Recognition of a Sneathiella DUF2059 Protein by a Helical Minibinder

A surface of methionine, leucine and other nonpolar side chains offers a partner few directional bonds. The chemical problem is to cover it closely while accommodating the polar groups scattered across it. The DUF2059 domain-containing protein from Sneathiella presents such a site, built mostly from helices.

Target sequence: MNFRYLSVLSMCLASSPLMAEELTDEKKAVIDTILTLTNAQKSAYEGIDQMSGQLTQMLKAVPQLKKPGLAEKVSDKFVLFAKSRMKKDRMLNEISYPIYHKYFTLEELKALRGFYQTPLGKKLGSANPAIVQESSVAAKAYFAGLQPEMQVIVTQVLQSEAE

Starting binder, 69 residues: SFFAHKILILFKILVIEVIIALLEAEIKKLKHSGHHGDKETKKEIKEVEELKEAFEEKAEELAEELEEQ

The binder lays its first helix along the site, with some support from its second. All structures and outcomes here are computed predictions, assessed at the interface, rather than measurements. Each variant carries several replacements in the binder and is compared with the incumbent, the best design so far.

(1) The model indicates that p.Leu8Phe, p.Phe11Gln and p.Glu26Leu greatly weaken the interface. No reliable pose emerges. In the incumbent, Leu8 lies against target Gly47, Ile48 and Met51, Phe11 sits among target Ile48, Leu55, Phe78, Val79 and Ala82, and Glu26 meets target Pro63 and Gln64. An amide in that nonpolar pocket is a plausible cause, as is crowding at position 8.

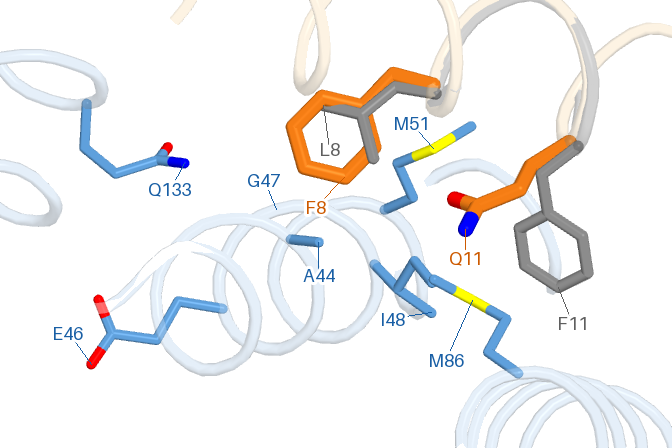
Binder p.Phe11Gln and p.Leu8Phe are laid onto the earlier pose near target Gly47, Ile48 and Met51, with old side chains gray, new ones orange and target residues blue. In every panel, a dashed line is a polar contact in that particular model; a bond that most other predictions lack is treated as absent in the text.

(2) The variant with p.Phe3Tyr, p.Ala4His and p.Ile7Leu is likely on par with the incumbent, which stays. Tyr3 gives up target Leu92 but reaches Tyr100 and hydrogen-bonds to Ser96. His4 bonds to the backbone of target Ser43, and Leu7 adds target Ala44 and Met86 to its Met91 contact. The new hydrogen bonds may merely repay the cost of displacing water.

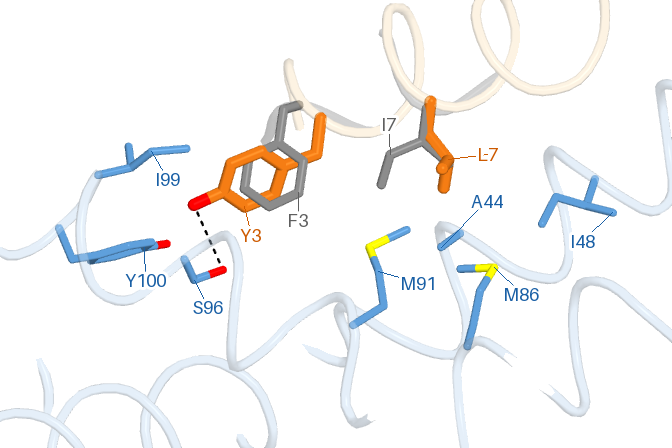
Binder p.Phe3Tyr and p.Ile7Leu are shown with target Met86, Met91, Ser96 and Tyr100.

(3) With p.Ser1Gly, p.Leu23Tyr and p.Leu51Ile in place, predicted binding is far weaker. The model cannot place this variant with confidence. In the incumbent, Ser1 only grazes target Val132, whereas Leu23 covers target Val62 and Pro63 and Leu51 rests on target Ala61. A bulkier ring or altered branching may fit this loop region poorly.

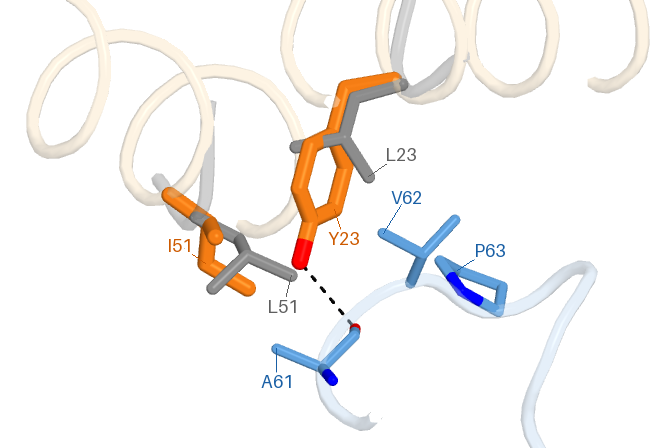
Binder p.Leu23Tyr and p.Leu51Ile are shown beside target Ala61, Val62 and Pro63.

(4) Predicted affinity after p.Phe3Tyr, p.Phe11His and p.Phe55Tyr is sharply reduced. Again the pose is uncertain. Since variant 2 accommodates Tyr3, suspicion falls on the polar imidazole replacing Phe11 in its pocket, or on the hydroxyl added to Phe55, which lies against target Met58 and Ala61.

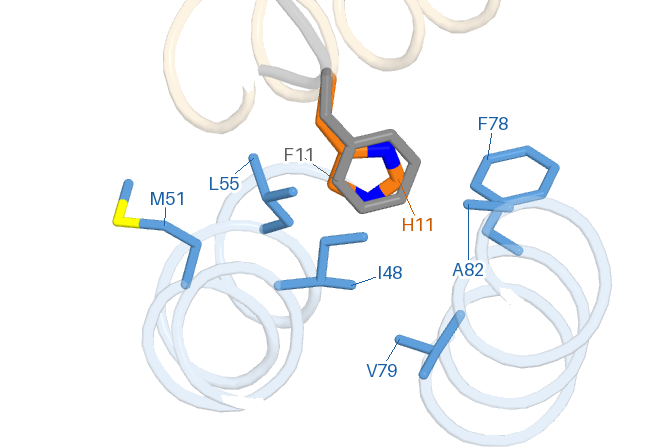
Binder p.Phe11His is shown among target Ile48, Leu55, Phe78 and Ala82.

(5) Together, p.Phe3Met, p.Glu26Arg and p.Glu57Gln make modelled binding stronger, and all three pass into a new incumbent. Met3 keeps target Ile99 but loses Leu92 and Ile95. Arg26 leaves target Pro63 and only brushes Gln64, while position 57 has no lasting contact in either form. These sparser contacts do not explain the gain.

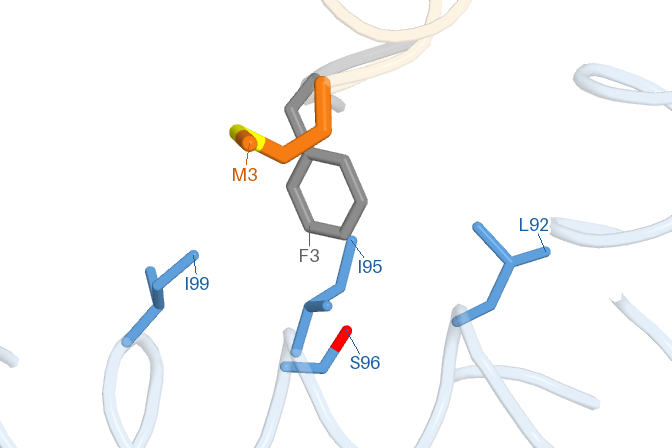
Binder p.Phe3Met is shown near target Leu92, Ile95 and Ile99.

(6) The pairing of p.Lys12Leu and p.Gly34Pro is predicted to lower affinity. Lys12 lays its hydrocarbon stem on target Met51 and Met58 and hydrogen-bonds to Gln54. Leu12 touches Met51 and Gln54 but loses the bond and Met58, while binder Ile7 gains target Ile95. The lost interactions may matter, although Pro34, away from the interface, could also strain its loop.

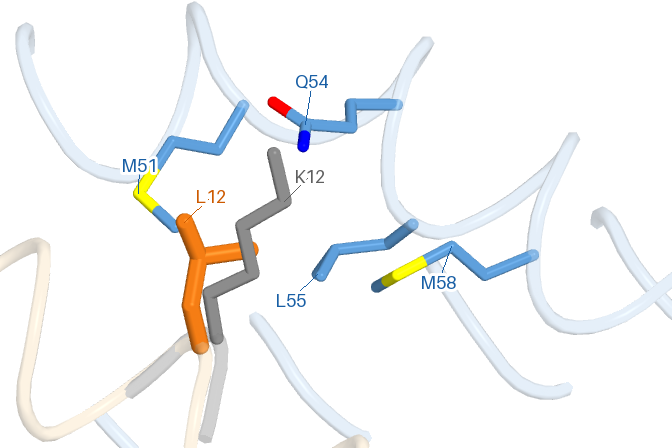
Binder p.Lys12Leu is shown with target Met51, Gln54 and Met58.

(7) According to the model, p.Leu10Ser and p.Ala63Ile strengthen the interface, and both are carried forward. Neither position touches the target steadily, before or after. The effect may arise from how the binder's helices sit together, but the contacts offer no explanation.

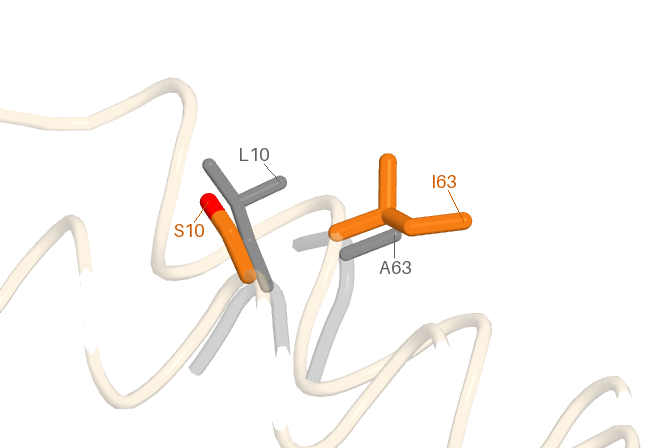
Binder p.Leu10Ser and p.Ala63Ile are shown, with no target residue close enough to draw.

(8) A binder bearing p.Lys12Leu and p.Ala25Glu is likely looser than the incumbent. Leu12 preserves the packing on target Met51, Gln54 and Met58, yet has no amino group to bond to Gln54. Position 25 stays off the interface, so the missing hydrogen bond is the most visible candidate for the loss.

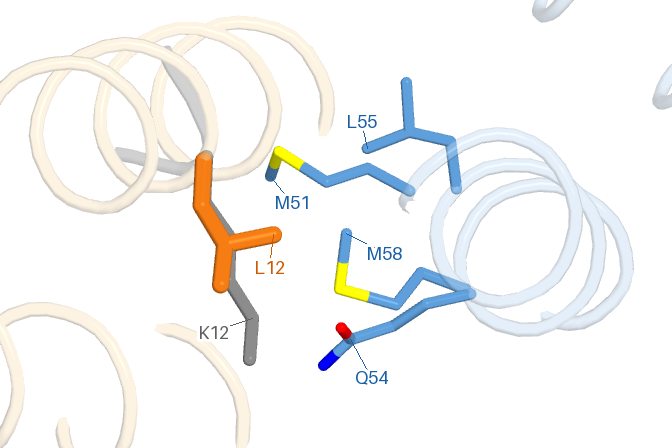
Binder p.Lys12Leu is shown against target Met51, Gln54, Leu55 and Met58.

(9) With p.Ala4Ile, p.Ala59Lys and p.Glu65Ala, computed binding is stronger, and this variant becomes the incumbent. Ile4 reaches target Ser43 and Ala44, where alanine makes no steady contact. Binder Phe11 trades target Val79 for Met51, and Lys12 stops packing on target Gln54 but keeps its hydrogen bond. Positions 59 and 65 remain clear of the target. Added nonpolar coverage by Ile4 is a reasonable explanation, though it is not tested alone.

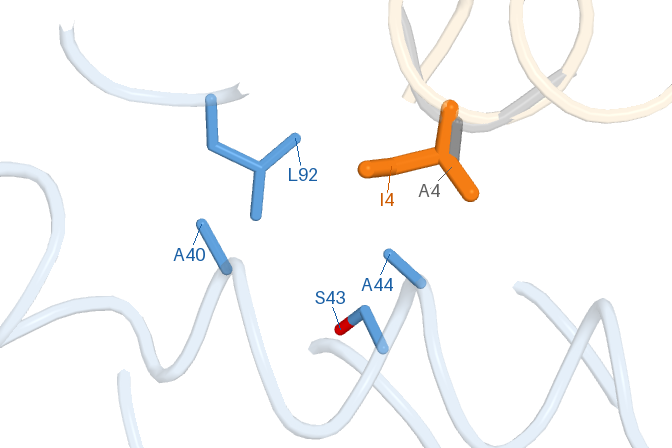
Binder p.Ala4Ile is shown near target Ala40, Ser43, Ala44 and Leu92.

(10) Expected affinity after p.Ile7Val and p.Phe11His is reduced. The shorter Val7 keeps target Met91 but loses Ile95. His11 retains target Ile48 and Met51 while releasing Leu55, Phe78 and Ala82. Elsewhere, binder Ile4 gains target Ala40 and Leu92, Lys12 shifts from target Met58 to Leu55, and Arg26 leaves target Gln64. Together with variants 1 and 4, this suggests that the pocket prefers a large nonpolar ring.

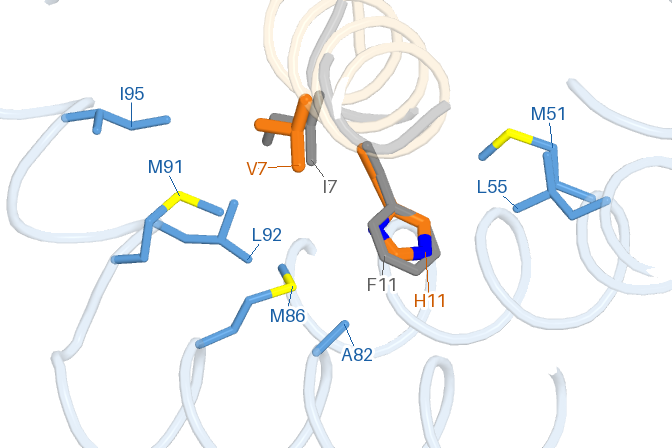
Binder p.Phe11His and p.Ile7Val are shown with target Leu55, Ala82, Met91 and Ile95.

(11) The combination of p.Lys12Leu, p.Glu17Asp and p.Leu62Asn makes no appreciable difference to predicted binding, and the incumbent stands. Leu12 keeps target Met51 and Met58 without the Gln54 hydrogen bond, and the other two positions have no steady target contact. The bond therefore appears dispensable in this setting, unless the accompanying replacements offset its loss.

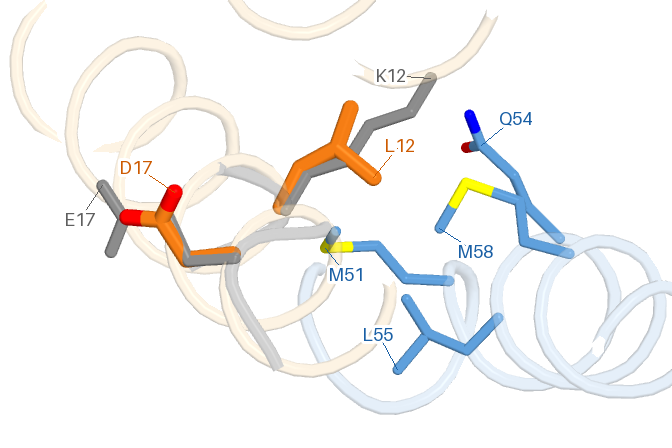
Binder p.Lys12Leu and p.Glu17Asp are shown, with target Met51, Gln54 and Met58.

(12) The variant carrying p.Ile19Lys and p.Arg26Phe is predicted to have much lower affinity. It yields no dependable pose. In the incumbent, Ile19 nestles among target Met58, Leu59 and Val62, where an ammonium group would be poorly solvated. That is the likelier cause, although exchanging Arg26 for an aromatic ring beside target Gln64 may contribute.

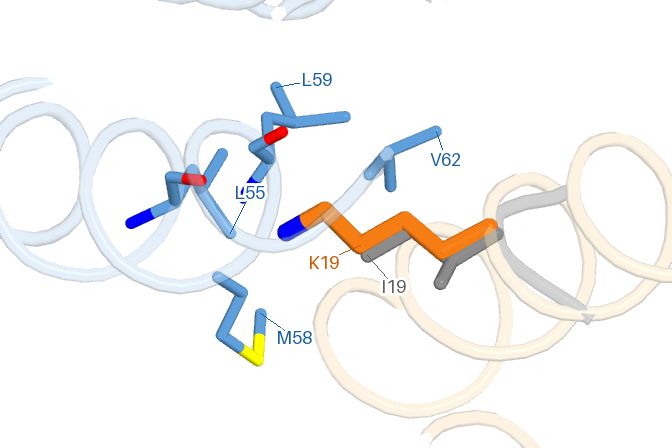
Binder p.Ile19Lys is laid onto the earlier pose near target Met58, Leu59 and Val62.

(13) In the model, p.Ile4Ser, p.Leu8Val and p.Lys12Ile weaken the interface. Ser4 only skims target Ser43 and Ala44. Val8 keeps leucine's partners with a smaller side chain, and Ile12 retains target Met51 and Met58 without bonding to Gln54. Binder Phe11 slips from target Met51 back to Val79. Thinner packing along the helix could account for the decline.

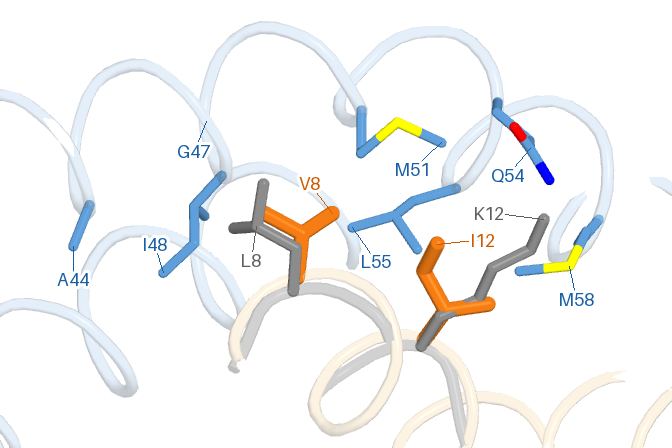
Binder p.Leu8Val and p.Lys12Ile are shown with target Gly47, Ile48, Met51 and Gln54.

(14) With p.Ala25Glu and p.Asp38Ser, the binder is likely about as tight as the incumbent, and neither is retained. Both positions stay off the target. The apparent tolerance of Glu25 points toward Leu12 as the liability in variant 8, though the background differs.

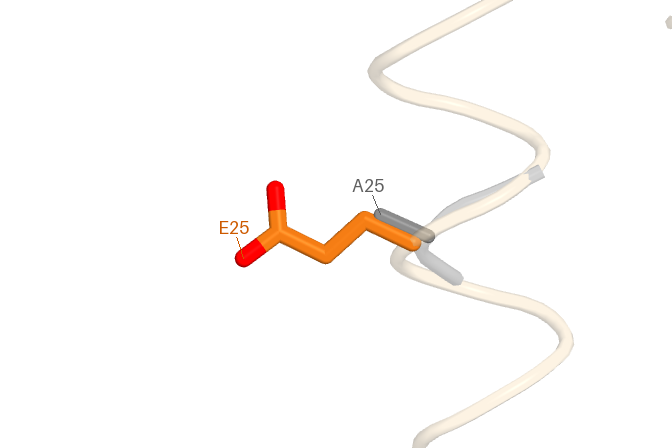
Binder p.Ala25Glu is shown, with no target residue near enough to draw.

(15) When p.Ile4Val, p.Leu8Asn and p.Val15Ala are introduced, predicted binding is far weaker. Val4 still touches target Ser43 and Ala44, but Asn8 loses target Ile48, and Ala15 loses target Leu55 while keeping Phe78. Binder Phe11 and Val18 gain target Val79 and Phe78, respectively. A polar amide on one side of Phe11 and a void on the other probably undermine the nonpolar core.

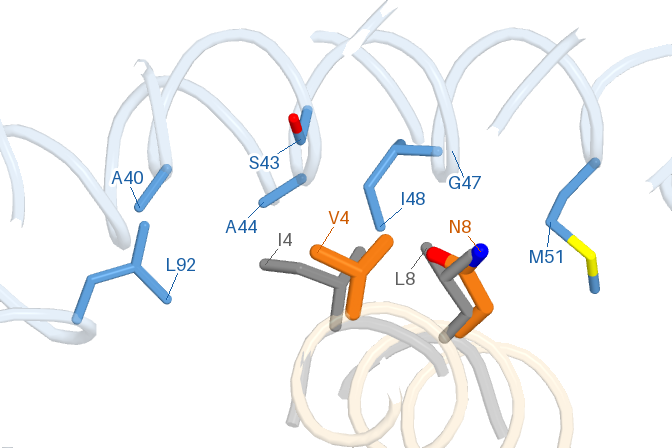
Binder p.Leu8Asn and p.Ile4Val are shown with target Ser43, Ala44, Ile48 and Met51.

(16) Computed affinity after p.Glu44Asp and p.Glu67Lys is essentially unchanged, so the incumbent remains. Both lie on the binder's second helix without steady target contact, which may explain why even a charge reversal passes unnoticed.

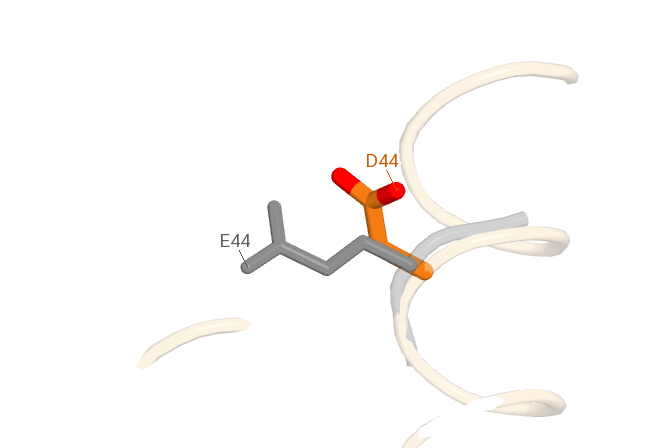
Binder p.Glu44Asp is shown, with no target residue within drawing range.

The best design overall is variant 9, which is predicted to bind far better than the start and has a confidently modelled interface. It accumulates p.Phe3Met, p.Ala4Ile, p.Leu10Ser, p.Glu26Arg, p.Glu57Gln, p.Ala59Lys, p.Ala63Ile and p.Glu65Ala.

Final binder: SFMIHKILISFKILVIEVIIALLEARIKKLKHSGHHGDKETKKEIKEVEELKEAFEQKKEELIEALEEQ

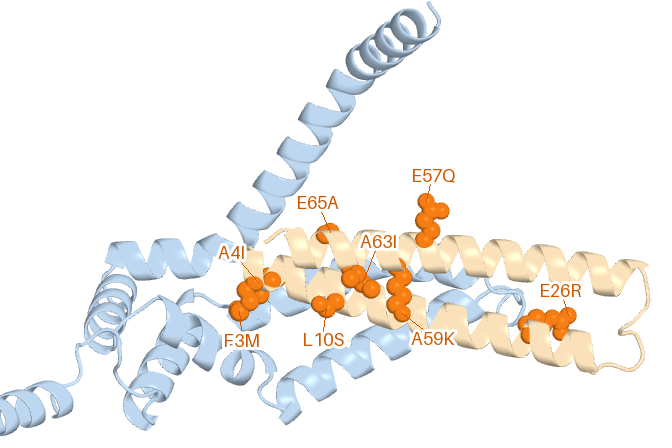
The whole final complex is shown with the target pale blue, the binder pale orange and side chains that differ from the start as orange spheres.

The predictions favor a continuous nonpolar stripe along the binder's first helix. At its center, Phe11 occupies the pocket formed by target Ile48, Met51, Leu55, Phe78 and Ala82. Aliphatic side chains flank it: Ile4 over target Ser43 and Ala44, Ile7 on Met91 and Ile95, Leu8 over Gly47 and Ile48, Val15 on Leu55 and Phe78, and Ile19 among Met58, Leu59 and Val62. Binder Leu23, Leu51 and Phe55 extend the cover around target Met58, Ala61 and Val62, and Leu22 makes a backbone hydrogen bond with target Gln64. Lysine is the safest choice at binder position 12, combining nonpolar packing with a hydrogen bond to target Gln54, although leucine is tolerated in one setting. Position 3 accepts several large side chains.

The predictions disfavor polar or charged groups at binder positions 8, 11 and 19, smaller side chains along the stripe, and reshaping near target Ala61 to Pro63. Because the replacements come in groups, these preferences are inferences, best supported for Phe11.